# Redesigning a minibinder against a Paenibacillaceae helix-turn-helix domain

## The problem this site poses

The target is the helix-turn-helix conjugative transposon-like domain-containing protein from Paenibacillaceae, or one domain of it. The surface addressed here is mostly helical and has two characters at once. Its middle is greasy, built from leucine, isoleucine, methionine, phenylalanine and tyrosine. Around and between these sit charged side chains, both acidic and basic, along with a short polar loop. A binder therefore has to bury enough hydrophobic surface to hold on, while giving the charged groups partners of opposite sign or leaving them in water.

Every structure described here is a computed model, and whether a mutation strengthened, weakened or left binding unchanged was likewise judged by computation, not by experiment.

Target sequence: MENKDDAEMITDRQLLELMQAVRQKDPEAMLQLIQLYKEDIVNISKFIHMPKEDAVSEIILEFLEYIQRSD

Starting minibinder, 85 residues: PSVRELLQIAANLFIEFVEKGESKAARAVLFLFIFGIMLKKGQPISSFEALEEEFKKFLKENGLEDDPELNELKEEFKKEYEEAN

The two are predicted to dock like this:
Amino acid sequence: MENKDDAEMITDRQLLELMQAVRQKDPEAMLQLIQLYKEDIVNISKFIHMPKEDAVSEIILEFLEYIQRSD
Amino acid sequence: PSVRELLQIAANLFIEFVEKGESKAARAVLFLFIFGIMLKKGQPISSFEALEEEFKKFLKENGLEDDPELNELKEEFKKEYEEAN
């Protein structure tokens, strides 16, 4: 039950500002975005046969790589 | 489109939904993004039907079941899953 409301507690304006900072590759904004969605990532990964203990970390790294591309 | 191209589409859509303040839609895209990562890695998915049903339930509970972008993206990932399995 912990952290299930993190994304719901942030306002739309705060989330927009967070995404702008993430696009600028601000490391603190990137960590904050991950914390907002970490519970979702963990819950979804339970439906998928994730190999070994670092699957969540791998998903997070791929997620960051794709959202920060400037195409 | 390839799985890599679908992942980029999903990432772009996630950003769009976040920027519009549509947090629940952004979470739906994240759901599909994680599925796409598993497809890219070639890892088995223990129950695709359970995953698809959970995604559809999430869409329905959040009023997103008629969103064409989410449904189209889900169908594209489903096609990639079926071709790999």
């Amino acid at each position: 039950m912990e952290n299930k409301d993190d994304a719901e507690m942030i306002t739309d304006r705060q989330l927009l500002e967070l995404m702008q900072a993430v696009r600028q590759k601000d490391p603190e904004a990137m960590l904050q975005l991950i914390q907002l969605y970490k519970e979702d990532i963990v819950n979804i990964s339970k439906f998928i046969h994730m190999p070994k203990e670092d699957a969540v970390s791998e998903i997070i790294l791929e997620f960051l790589e794709y959202i920060q591309r400037s195409d | 489109p390839s799985v890599r191209e679908l992942l980029q589409i999903a990432a772009n859509l996630f950003i769009e939904f976040v920027e519009k303040g549509e947090s629940k839609a952004a979470r739906a895209v994240l759901f599909l993004f994680i599925f796409g990562i598993m497809l890219k890695k070639g890892q088995p998915i223990s129950s695709f039907e359970a995953l698809e049903e959970e995604f559809k339930k999430f869409l329905k509970e959040n009023g997103l079941e008629d969103d064409p972008e989410l449904n189209e993206l889900k169908e594209e990932f489903k096609k990639e899953y079926e071709e790999a399995n």

In the model of the starting design, binder helices 1 and 2 did most of the work. From helix 1, Leu7 and Ala11 packed against target Tyr66, Phe14 against target Tyr37 and Phe63, and Val18 against target Leu15 and Met19. From helix 2, Leu30, Phe31 and Ile34 covered a greasy strip that included target Ile41 and Ile44. Salt bridges ringed this core: binder Glu19 with target Arg23, Arg27 with Asp40, Lys40 with Glu62, and Lys41 with Glu58. Helix 3 added Leu51 and Glu54, both against target Phe47. This design was the first baseline.

## M38H with K40F

This variant changed two residues in the second half of binder helix 2. Predicted affinity neither rose nor fell appreciably, so the baseline stayed as it was. Met38 had packed on target Ile48 and Met50; His38 packed on Ile48 and Ile59 instead. Lys40 had paired with target Glu62 and hydrogen-bonded to Tyr66, whereas Phe40 made no steady contact. The new contact with Ile59 may have helped to offset the lost charge pairing, but the two effects cannot be separated.

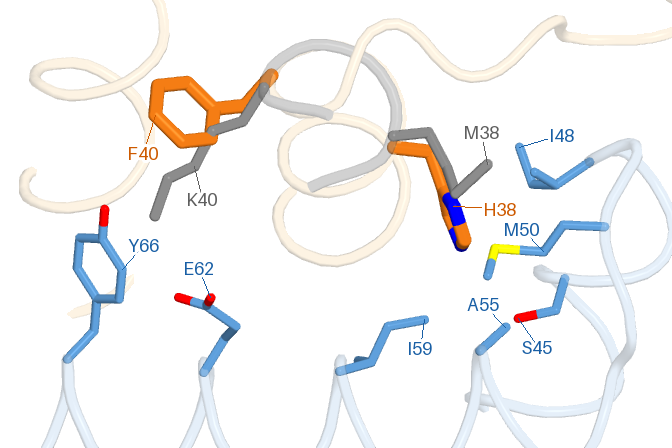
M38H and K40F, with the old side chains in gray, the new ones in orange and target residues including Ile48, Ile59, Glu62 and Tyr66 in blue. These views use one predicted model apiece and draw its polar contacts as dashes; the text follows the consensus of the predictions, so the two can differ.

## R27K with Q43V

Here one mutation fell in binder helix 2 and the other in the loop that follows it. The pair was predicted to be tolerated, with no real change, and was not carried forward. Lys27 kept everything Arg27 had done: packing on target Tyr37 and Asp40, and a salt bridge with Asp40. Val43 packed on target Ile48 and Met50, where Gln43 had only grazed Met50. Preserving the positive charge at position 27 probably explains why that contact survived.

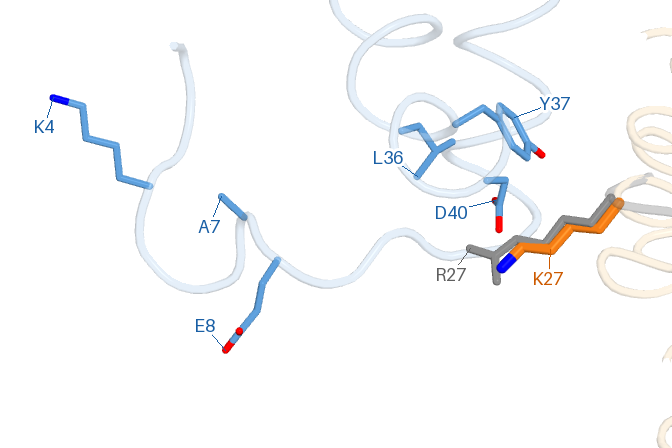
R27K beside target Tyr37 and Asp40.

## R4I

Arg4 sits near the start of binder helix 1. Replacing it with isoleucine had a predicted effect close to zero, and the baseline was retained. Arg4 had packed on target Tyr66 with target Arg69, a like charge, nearby. Ile4 removed that repulsion but also gave up most of the contact with Tyr66. A small loss and a small relief may have cancelled out.

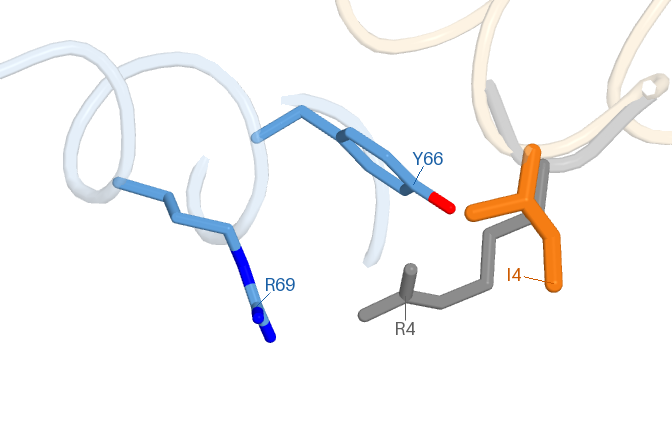
R4I beside target Tyr66 and Arg69.

## K41R

Lys41 lies near the end of binder helix 2, facing an acidic stretch of the target. Its replacement by arginine was expected neither to help nor to hurt, so lysine stayed. Lys41 had packed on target Glu58 and formed a salt bridge with it. Arg41 did the same and reached a second partner, Glu62. The extra pairing brought no predicted gain, perhaps because binder Lys40 already served Glu62.

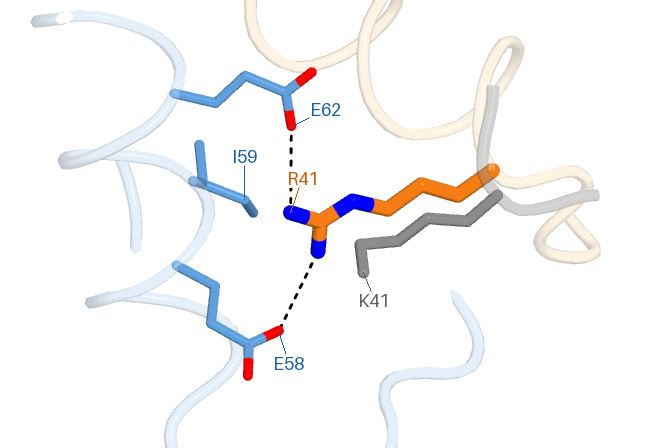
K41R beside target Glu58, Ile59 and Glu62.

## Q8N with E19M

Both mutations were in binder helix 1, one in its first half and one toward its end. Predicted affinity held steady, and neither was kept. The side chain of Gln8 had packed on target Tyr66 and hydrogen-bonded to that residue's backbone; the shorter Asn8 kept only the packing. Met19 still packed on target Leu16 but, having no charge, lost Glu19's salt bridge with target Arg23. These polar contacts, exposed to competition from water, may have been worth little in the model.

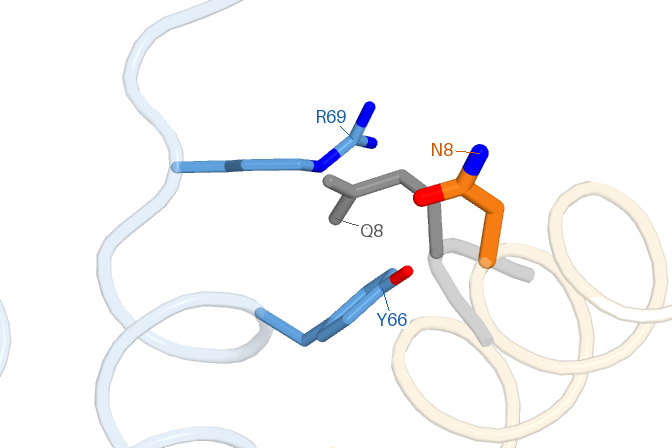
Q8N beside target Tyr66 and Arg69.

## K40E with K41L

This variant altered two neighboring lysines on binder helix 2. The predicted effect was neutral, and the baseline did not move. Glu40 kept a hydrogen bond to target Tyr66 but now sat close to target Glu62, a like charge where there had been a salt bridge. Leu41 still packed on target Glu58 without the salt bridge that Lys41 had made. Elsewhere, binder Ile37 gained packing on target Ile59, which may have compensated in part.

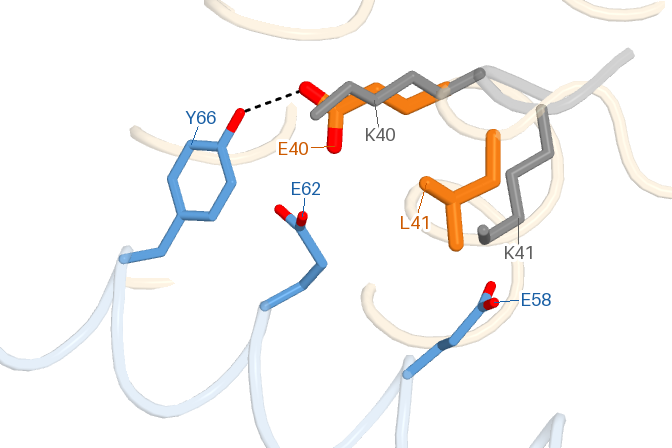
K40E and K41L beside target Glu58, Glu62 and Tyr66.

## S23Q

Ser23 sits at the beginning of binder helix 2. With glutamine in its place, predicted affinity rose by a large margin, and S23Q became part of the new baseline. The local contacts look modest for such a result. Ser23 had only brushed target Tyr37; Gln23, which is longer, brushed both Tyr37 and Leu15. Farther away, binder Ala50 began to pack on target Phe47, while Leu30 lost its contact with Ile41. The added reach may have helped, but the contacts do not account for the size of the gain.

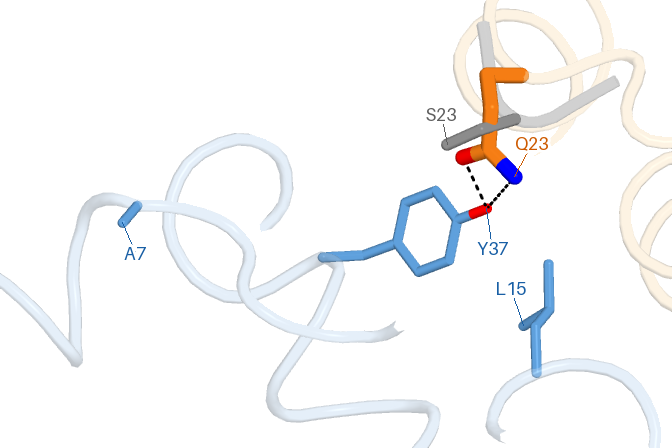
S23Q beside target Ala7, Leu15 and Tyr37.

## V18P

Val18 is in the latter part of binder helix 1, and in the new baseline it packed on target Leu15, Met19 and Tyr37. Substituting proline was predicted to be severely damaging, and valine was kept. Pro18 retained only the contact with Leu15. Proline also lacks the backbone hydrogen that a helix normally uses for its internal bonding, so the likely cost was a disturbed helix as well as lost packing.

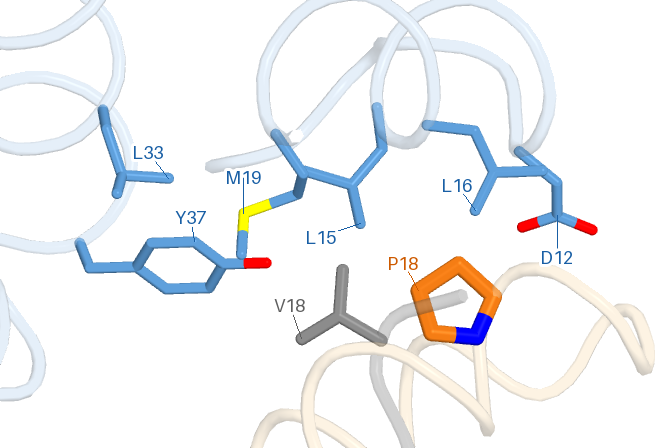
V18P beside target Leu15, Met19, Leu33 and Tyr37.

## Q8V

Position 8 of binder helix 1 was changed again, this time to a greasy residue. The mutation was predicted to be tolerated, with affinity about level, and glutamine remained. Gln8 had packed on target Tyr66 and Arg69 and hydrogen-bonded to the backbone of Tyr66. Val8 kept only its packing on Tyr66. As with asparagine earlier, that shared contact may be the part that matters most at this position.

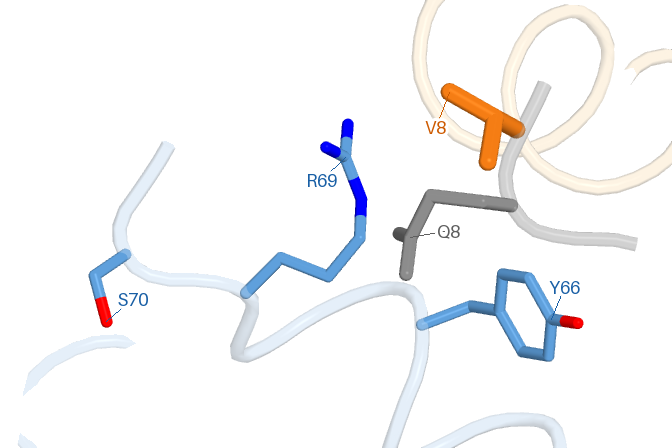
Q8V beside target Tyr66, Arg69 and Ser70.

## K41Q

This variant replaced Lys41 with glutamine, which is of similar length but uncharged. Predicted affinity fell clearly, and lysine stayed in the baseline. Gln41 still packed on target Glu58 but could not form the salt bridge. Losing the charge is the natural suspect, though not a complete explanation: Leu41 had lost the same salt bridge without a predicted penalty, albeit in the starting design and alongside K40E.

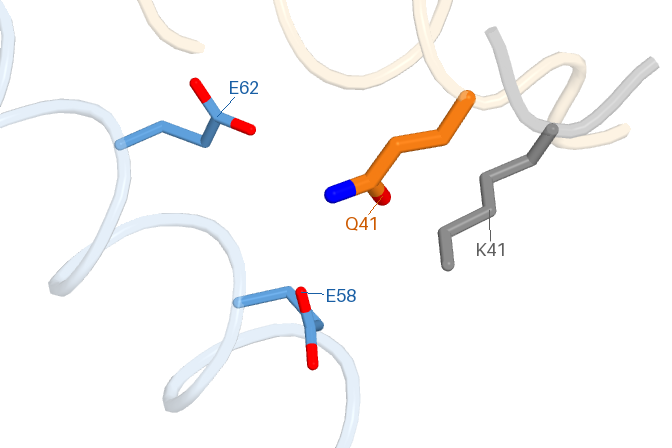
K41Q beside target Glu58 and Glu62.

## I34V with P68K

One mutation was in the middle of binder helix 2, and the other was in helix 4. Together they were expected to help, by a plain margin, and both entered the baseline. Val34 packed on the same three target residues as Ile34: Ile44, Ile48 and Ile59. Neither Pro68 nor Lys68 held a steady contact with the target. Around them, binder Ala11 gained packing on target Ile67, while Phe33 lost Glu62 and Tyr66. The contacts do not explain the improvement or show which mutation was responsible.

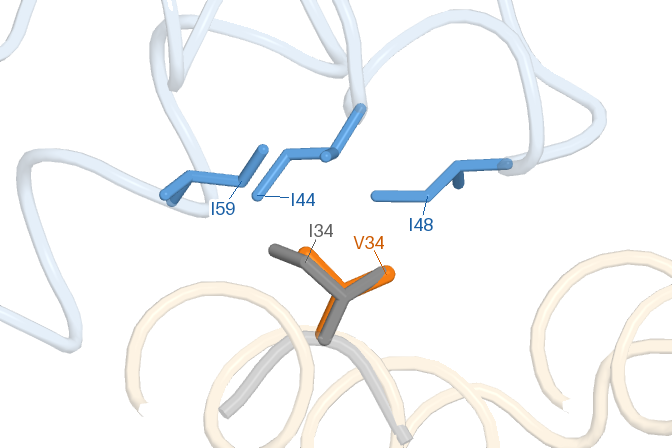
I34V beside target Ile44, Ile48 and Ile59.

## S47A

Ser47 lies at the start of binder helix 3, next to the target's polar loop. Changing it to alanine left predicted affinity essentially where it was, and serine was retained. Ser47 had hydrogen-bonded to target His49; Ala47 packed against the same histidine instead. One weak contact seems to have replaced another.

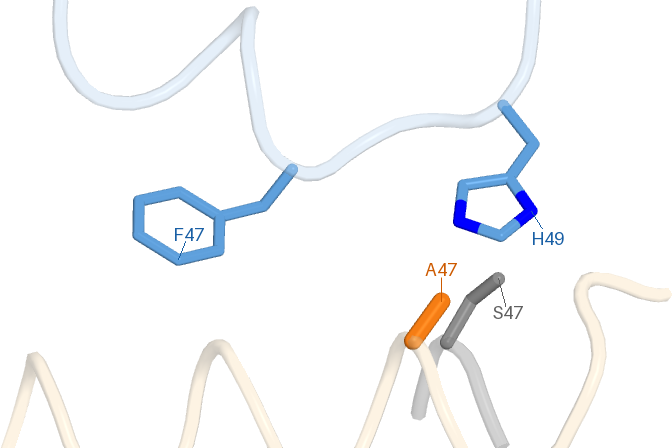
S47A beside target Phe47 and His49.

## V18L

Position 18 came up again, now with a larger aliphatic side chain. The change was predicted to be tolerated but brought no advantage, so valine stayed. Leu18 packed on target Leu15, Met19 and Tyr37, exactly as Val18 had. Nearby, binder Gln23 exchanged a hydrogen bond with target Tyr37 for packing on Leu15. Both side chains are greasy and suit this pocket, which fits the level result.

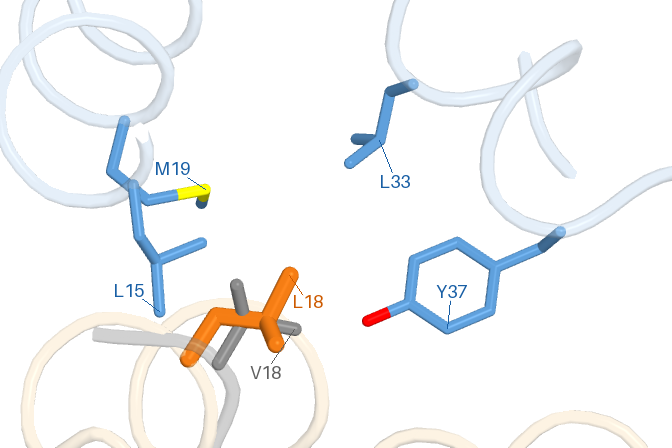
V18L beside target Leu15, Met19, Leu33 and Tyr37.

## E16T with L51F

This variant combined a mutation in binder helix 1 with one in helix 3. It was expected to hurt, by a clear margin, and was dropped. Glu16 had barely met target Arg23, and Thr16 met nothing. Leu51 had packed on target Phe47, but Phe51 made no steady contact, and binder Met38 lost its own hold on Phe47. The bulkier ring may have fitted poorly there, although the two mutations were not tested apart.

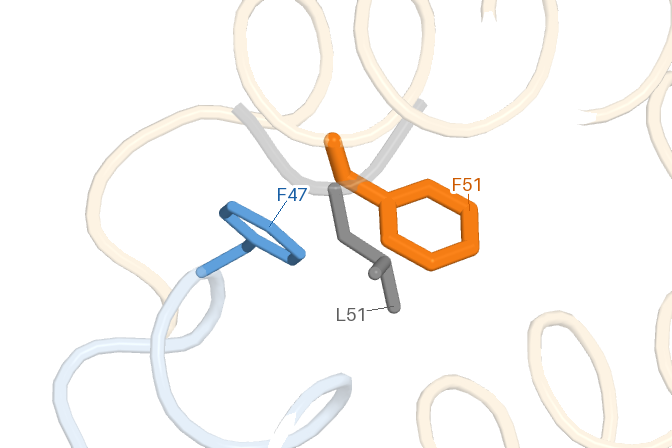
L51F beside target Phe47.

## K41H

Lys41 was next replaced by histidine. Predicted affinity neither increased nor decreased to any meaningful degree, and the baseline kept its lysine. His41 packed on target Glu58 and Met50 and formed a hydrogen bond with Glu58 in place of the salt bridge. That retained polar link, with the added packing, may be why this substitution cost nothing in the prediction.

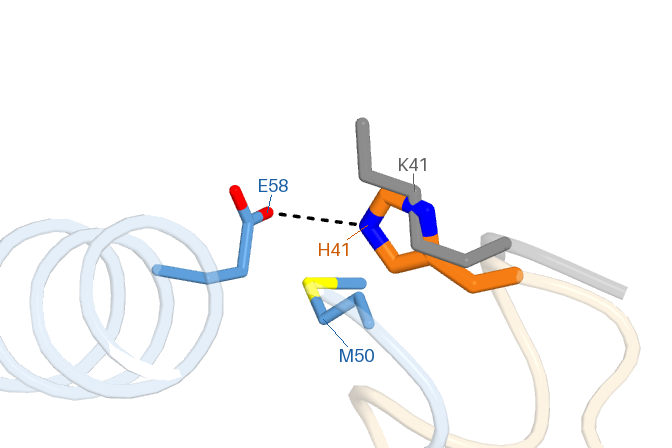
K41H beside target Met50 and Glu58.

## F31L with K40Y

Both mutations were on binder helix 2. Together they were predicted to be highly damaging, and neither was adopted. Phe31 had packed on target Ile44; Leu31 still did, and touched Asp40 too. Tyr40 made no steady contact, so the salt bridge between Lys40 and target Glu62 disappeared. Phe40 had lost that same salt bridge without a predicted cost, in another pairing and an earlier baseline. Losing the aromatic ring at position 31 may therefore have contributed, but the pair leaves this open.

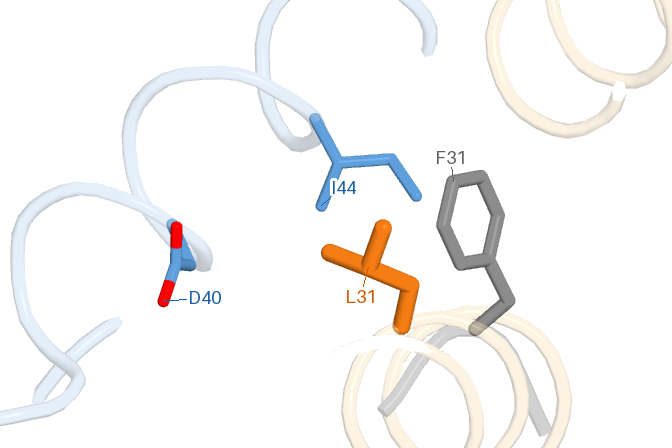
F31L beside target Asp40 and Ile44.

## I15V with E54Y

The first mutation was in binder helix 1, the second in helix 3. The predicted effect was strongly negative, and the baseline stood. Ile15 had packed on target Met19 and Ile67; the smaller Val15 kept only Ile67. Tyr54 packed on target Phe47, just as Glu54 had. Binder Gln8 and Ala11 also lost contacts at the far end of the site. Reduced greasy contact is a plausible cause, but the blame cannot be divided between the two mutations.

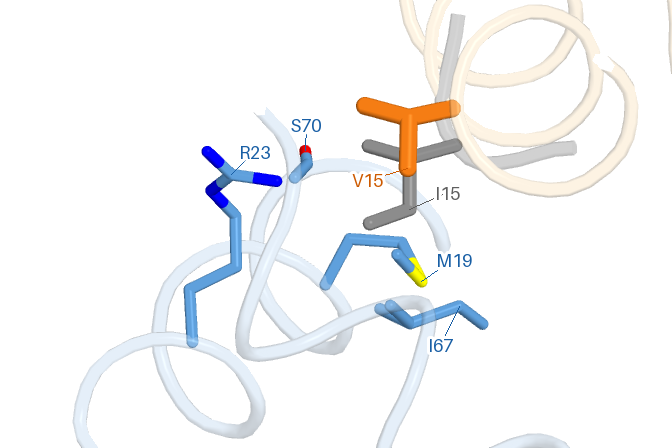
I15V beside target Met19, Arg23, Ile67 and Ser70.

## K40V with L51V

This variant put valine at one position in binder helix 2 and another in helix 3. Predicted affinity decreased clearly, and both original residues remained. Val40 had no steady contact, whereas Lys40 had formed a salt bridge with target Glu62. Val51 still packed on target Phe47, as Leu51 had, though with a smaller side chain. Lost charge pairing and reduced bulk are both possible reasons, and the variant does not separate them.

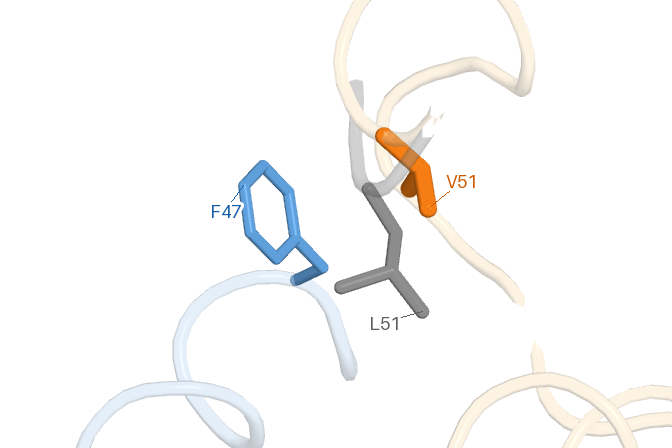
L51V beside target Phe47.

## The final design

The best design by prediction was the last baseline, which carries S23Q, I34V and P68K. Its predicted affinity is far higher than that of the starting design, and its modelled interface is confident.

Final minibinder: PSVRELLQIAANLFIEFVEKGEQKAARAVLFLFVFGIMLKKGQPISSFEALEEEFKKFLKENGLEDDKELNELKEEFKKEYEEAN

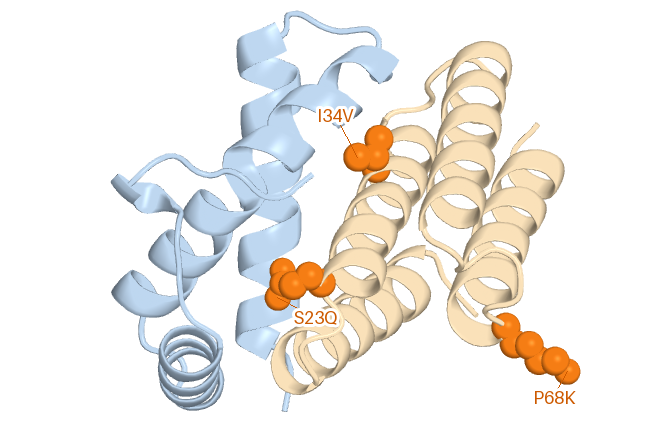
The whole final complex, with the target in pale blue, the binder in pale orange and the side chains that differ from the start as orange spheres.

## What this target wants from a binder

The predictions favor a continuous greasy face across binder helices 1 and 2. Position 18 wants an aliphatic side chain against target Leu15, Met19 and Tyr37: valine and leucine scored alike, while proline was strongly disfavored. Position 34 accepts valine against Ile44, Ile48 and Ile59, although its benefit was seen only together with P68K. Isoleucine at 15, phenylalanine at 31 and leucine at 51 are the safer choices, because every variant that altered them was predicted to be worse. Each of those variants carried a second mutation, so the evidence is suggestive only.

At position 23, glutamine was much preferred to serine. It is the clearest single gain, even if its contacts explain it poorly.

Facing target Glu58, position 41 does well with lysine, arginine or histidine, each of which keeps a polar link to that glutamate. Glutamine is best avoided. Leucine passed only beside K40E, so a salt bridge here looks useful but not strictly essential. At position 40, lysine pairs with Glu62, yet its replacements gave mixed results, always in company with another mutation.

The edge near target Tyr66 is more forgiving. Position 4 tolerated isoleucine, and position 8 tolerated valine, as well as asparagine alongside E19M. Position 47 accepted alanine beside His49. Effort is better spent on protecting the greasy core, keeping helix 1 free of proline, and matching the target's acidic residues with suitable partners.